Side-chain swaps in a minibinder against a nucleoid-associated protein

The target is a nucleoid-associated protein from 16SrX, or possibly one domain of it. Its site is mostly helical, with hydrophobic side chains from both ends of the sequence lying among charged and polar ones.

Target sequence: MSTDTNFIKKILKFQMEIDNVRSKLEKKEFHSEIGDIIIVLQGTRKVIDVQIVSPMILKDKDLLQENILLAFNDALEKIDIDFKKMINKITGGF

The starting binder has 64 residues and two helices: MSLSEELMDRLKRIMRNIEKEYDDASERLESNGGPSPETIEFINRAYNRMMRFLEYLIEILRDR

Every structure and every effect on binding here comes from computation, not experiment.

In the first trial, phenylalanine 53 to tyrosine with arginine 64 to lysine yields a binder predicted to be looser than the start. Tyr53 keeps target Ile18 but loses target Arg22. Lys64, at the binder's tail, retains the salt bridge to target Asp80 but still holds a positive charge near target Arg45, so any repulsion probably persists. The start remains the current lead.

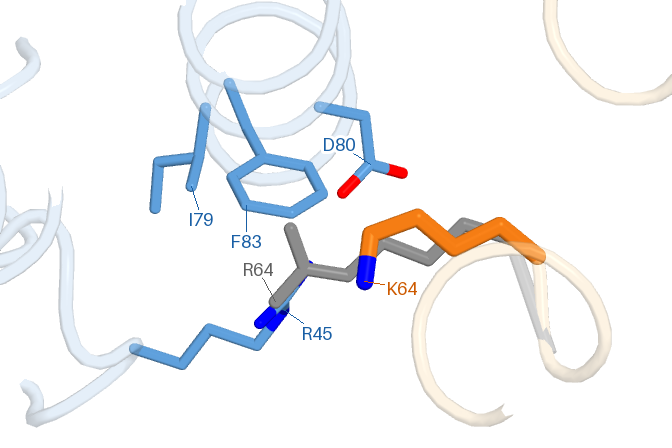
Arginine 64 to lysine, with the old side chain gray, the new one orange, and target Arg45, Asp80 and Phe83 blue. These views use one predicted model apiece and draw its polar contacts as dashes; some don't hold up in repeat predictions, and the text doesn't count them.

Leucine 3 to phenylalanine, leucine 29 to valine and phenylalanine 53 to tryptophan leave the modelled hold looser. In the current lead, Leu3 rests on target Lys84, Leu29 grazes target Asp4, and Phe53 meets target Ile18 and Arg22. The larger rings may fit poorly, but the variant cannot be placed reliably enough to tell.

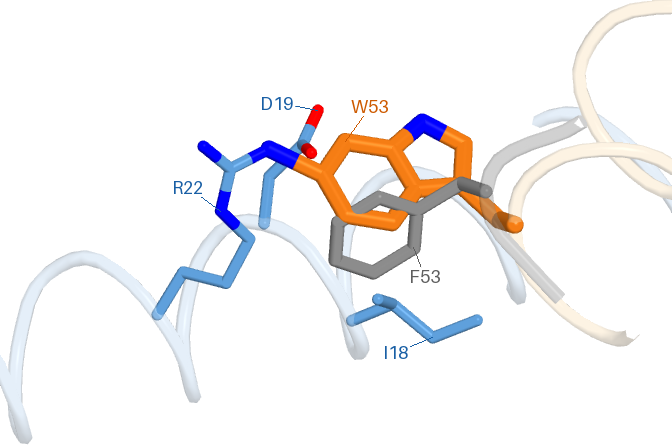
Phenylalanine 53 to tryptophan, with target Ile18, Asp19 and Arg22.

With leucine 7 to phenylalanine and leucine 61 to isoleucine, the binder is expected to bind far less readily. Leu7 lies against target Lys84, Ile87 and Asn88, and Leu61 against target Phe83 and Lys84. This patch may prefer leucine's shape, though there is no trustworthy model of the new contacts.

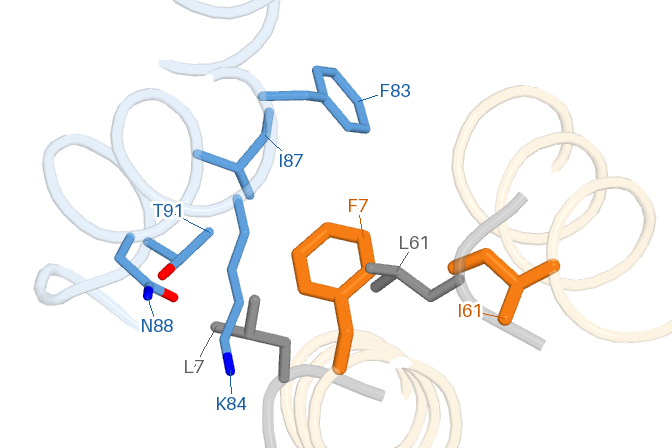
Leucine 7 to phenylalanine and leucine 61 to isoleucine, with target Phe83, Lys84, Ile87 and Asn88.

Next come methionine 50 to leucine and arginine 64 to methionine, and predicted binding is far stronger. Leu50, on the second helix, keeps target Ile11 and Phe14 and adds target Gln15, which also gains a hydrogen bond from binder Arg49. Met64 gives up the salt bridge but settles against target Asp80, Phe83 and Lys84. Trading a charge beside target Arg45 for nonpolar packing plausibly helps, although neither swap is tested alone. This becomes the current lead.

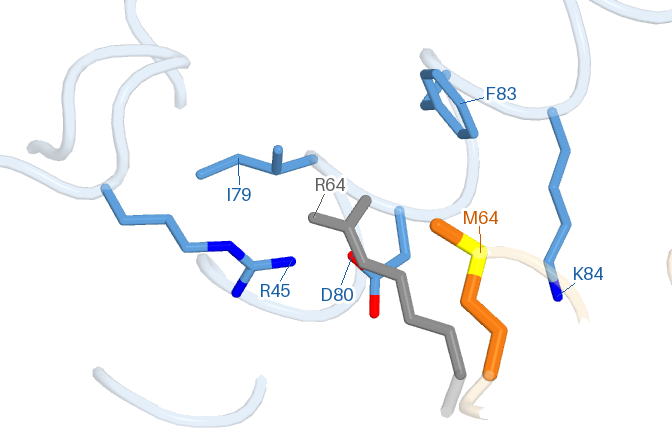
Arginine 64 to methionine, with target Arg45, Asp80, Phe83 and Lys84.

Arginine 28 to histidine, glycine 33 to tyrosine and methionine 64 to phenylalanine yield a far looser binder in the model. His28 hydrogen-bonds to target Asp4 where arginine made a salt bridge. Tyr33 finds no lasting partner and replaces a flexible loop glycine, while Phe64 meets the same residues as methionine. The lost charge pair or a strained loop could be responsible.

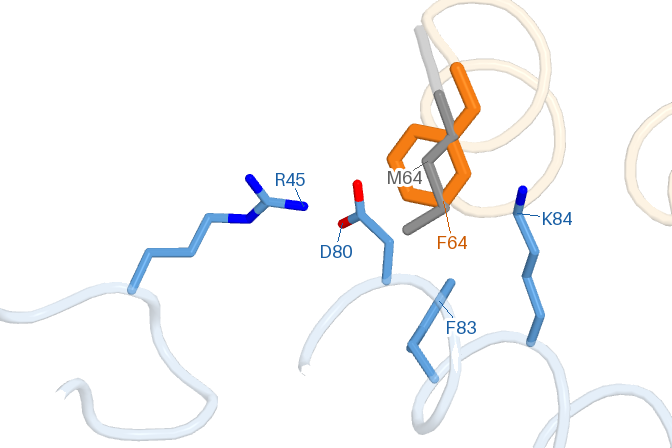
Methionine 64 to phenylalanine, with target Asp80, Phe83 and Lys84.

Arginine 10 to lysine and tyrosine 56 to glutamate leave the predicted hold looser. Binder Arg10 hydrogen-bonds to target Thr91 and Asn88, including the latter's backbone, whereas lysine only leans on Thr91. Position 56 makes no persistent contact either way, so the loss of arginine's broad hydrogen-bonding head is a likely contributor.

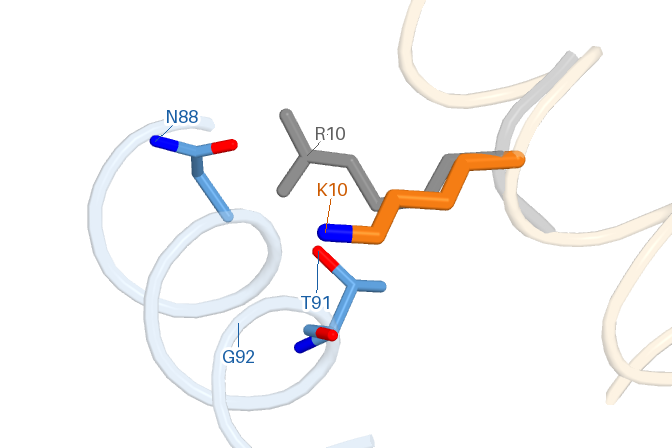
Arginine 10 to lysine, with target Asn88, Thr91 and Gly92.

Given arginine 10 to lysine and isoleucine 60 to glutamate, the binder is expected to bind far less readily. Lys10 hydrogen-bonds to target Thr91 this time but still misses Asn88. Glu60 exchanges packing against target Phe83 for a salt bridge to target Arg22, which apparently cannot repay those losses.

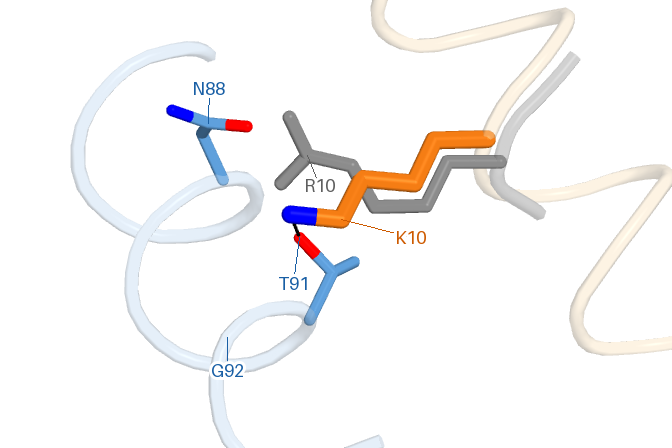
Arginine 10 to lysine, beside target Asn88, Thr91 and Gly92.

For leucine 11 to serine with arginine 49 to serine, computed binding is far weaker than the current lead's. Binder Arg49 hydrogen-bonds to target Gln15 and pairs with target Asp19, while the short serine merely brushes Gln15. Binder Leu11 has only a glancing contact with target Thr91 to lose, but it may also help hold the binder's helices together.

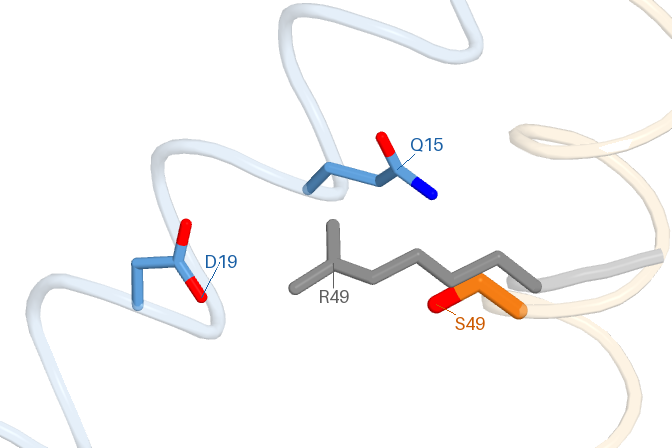
Arginine 49 to serine, with target Gln15 and Asp19.

Glutamate 21 to methionine, tyrosine 22 to leucine and phenylalanine 53 to tyrosine yield a binder predicted to be far looser. Met21 stays against target Phe7 but cannot keep the salt bridge to target Lys10, and Leu22 loses tyrosine's contact with that same Phe7. Tyr53 gains a hydrogen bond to target Asp19, seemingly too little compensation.

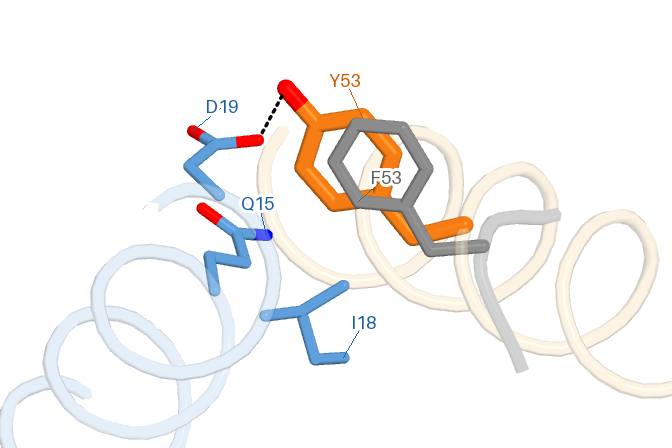
Phenylalanine 53 to tyrosine, with target Gln15, Ile18 and Asp19.

Leucine 11 to asparagine and leucine 29 to isoleucine leave the modelled hold far looser. The leucines only skim target Thr91 and Asp4, respectively, and the variant has no dependable placement, so contacts do not explain this. A second setback involving a polar residue at binder position 11 does fit a structural role for its leucine.

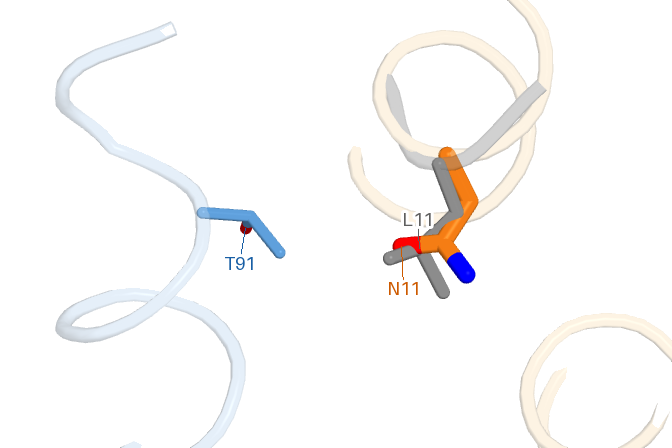
Leucine 11 to asparagine, with target Thr91.

With glutamate 21 to aspartate and leucine 61 to glutamine, the binder is expected to bind far less readily. The resulting complex is too uncertain to read. The shorter aspartate might struggle to reach target Lys10 and Phe7, and glutamine would put a polar amide where leucine covers target Phe83.

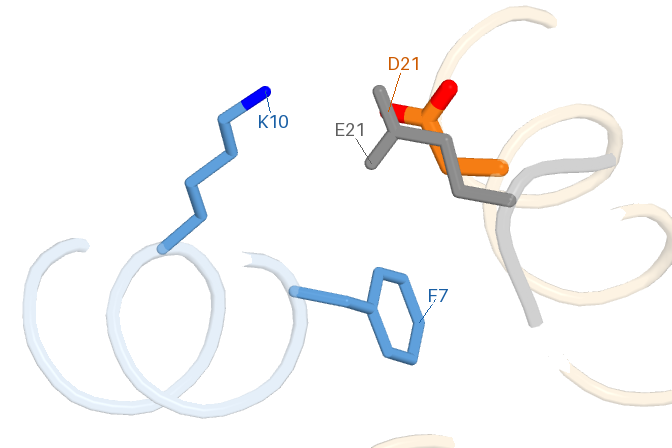
Glutamate 21 to aspartate, with target Phe7 and Lys10.

The next trial takes leucine 7 to tyrosine and leucine 50 to lysine, and predicted binding is far weaker. Again no reliable arrangement emerges. Lysine would bring a charge to the nonpolar target Ile11 and Phe14, and tyrosine, like phenylalanine earlier, may be too bulky beside target Ile87.

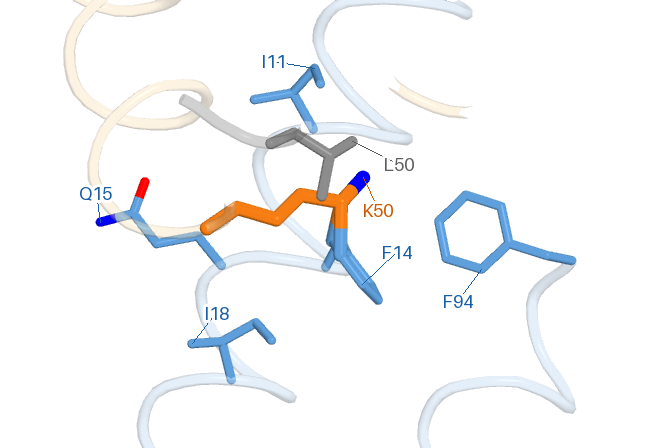
Leucine 50 to lysine, with target Ile11, Phe14 and Gln15.

Alanine 25 to methionine with leucine 54 to isoleucine yields a tighter binder in the model. On the first helix, Ala25 hardly reaches target Asp4, whereas the longer Met25 lies against both Asp4 and Phe7 of the target. Ile54 keeps leucine's contact with target Phe14. Methionine filling spare room is a reasonable reading, though the swaps are not separated. Both pass into the current lead.

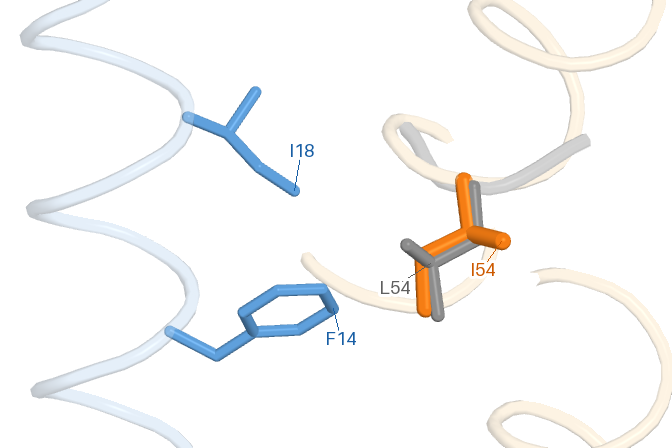
Leucine 54 to isoleucine, with target Phe14 and Ile18.

Arginine 10 to lysine and tyrosine 22 to histidine leave the computed hold looser. His22 still meets target Phe7, but Lys10 lacks arginine's hydrogen bonds to target Asn88 and Thr91. Each trial with this lysine loses Asn88 and fares worse, which suggests that arginine matters, though another swap always accompanies it.

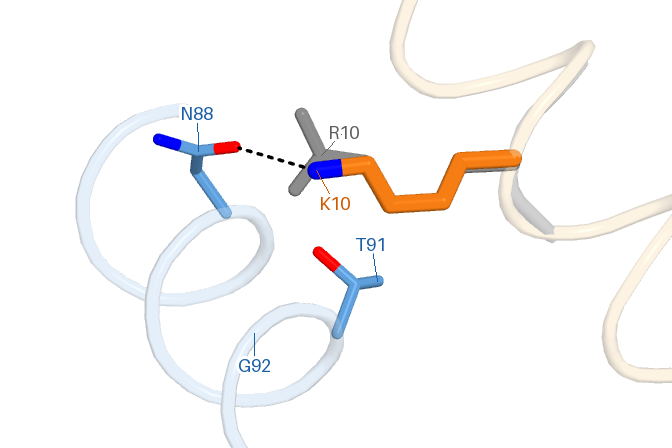
Arginine 10 to lysine, near target Asn88, Thr91 and Gly92.

With glutamate 41 to alanine, isoleucine 43 to tyrosine and phenylalanine 53 to serine, the binder is expected to bind more readily. Position 41 has no regular target partner before or after, and Tyr43 takes over the contact with target Ile8. Ser53 still touches target Ile18 and adds a hydrogen bond to target Gln15, whose backbone partner on the binder shifts from Ala46 to Leu50. A small hydroxyl side chain may suit this partly polar spot better than the rings tried there, but the gain belongs to all three swaps, which enter the current lead.

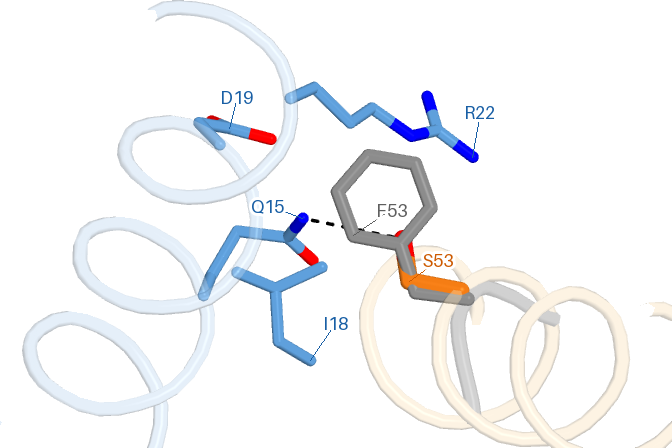
Phenylalanine 53 to serine, with target Gln15, Ile18, Asp19 and Arg22.

For isoleucine 18 to leucine with alanine 46 to isoleucine, predicted binding is about on par with the current lead's. Binder Ile46 packs against target Ile8, Ile11 and Leu12, where alanine makes only faint contact. Binder Leu18, however, loses isoleucine's close fit to target Phe7 and Ile11, and binder Phe42 lets go of target Leu12. Gains and losses may cancel, and neither swap is kept.

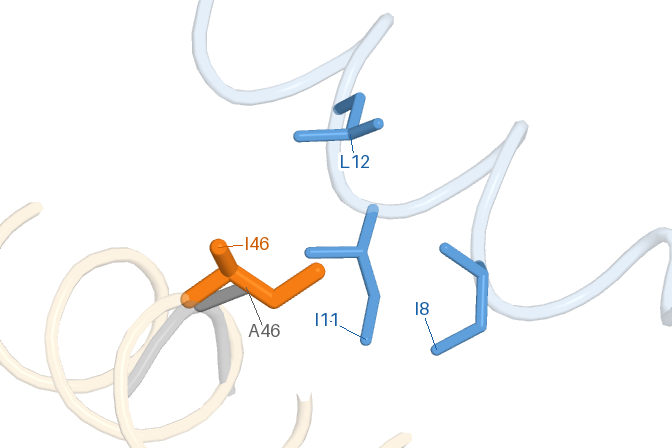
Alanine 46 to isoleucine, with target Ile8, Ile11 and Leu12.

The best design is that of the fifteenth trial, carrying Met25, Ala41, Tyr43, Leu50, Ser53, Ile54 and Met64. Its interface is modelled with confidence, and its predicted binding is far stronger than the start's.

Final sequence: MSLSEELMDRLKRIMRNIEKEYDDMSERLESNGGPSPETIAFYNRAYNRLMRSIEYLIEILRDM

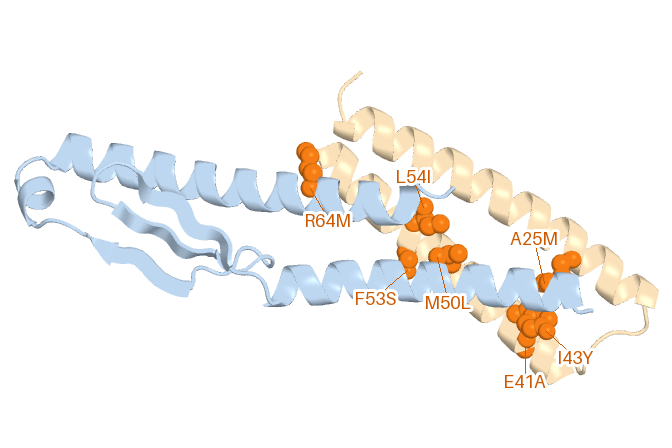
The whole final complex, with the target pale blue, the binder pale orange and side chains that differ from the start as orange spheres.

The predictions favor a long hydrophobic face across both binder helices. Binder Ile18, Tyr22, Met25 and Tyr43 cover target Phe7, Ile8 and Ile11, while binder Ile14, Leu50 and Ile54 gather around target Phe14. Aliphatic side chains at binder positions 7, 57, 60 and 61, with methionine at 64, suit the patch around target Phe83 and Ile87. The favored polar pairings, binder first, are Arg10 with Asn88 and Thr91, Glu21 with Lys10, Arg28 with Asp4, Arg49 with Asp19, and Ser53 with Gln15.

Because the swaps come in groups, each single preference is an inference. With that caution, the predictions argue against shortening or neutralizing those charged binder side chains, against aromatic rings at 7 and 53, against polar residues at 11, 50, 60 and 61, and against a positive charge at 64 beside target Arg45.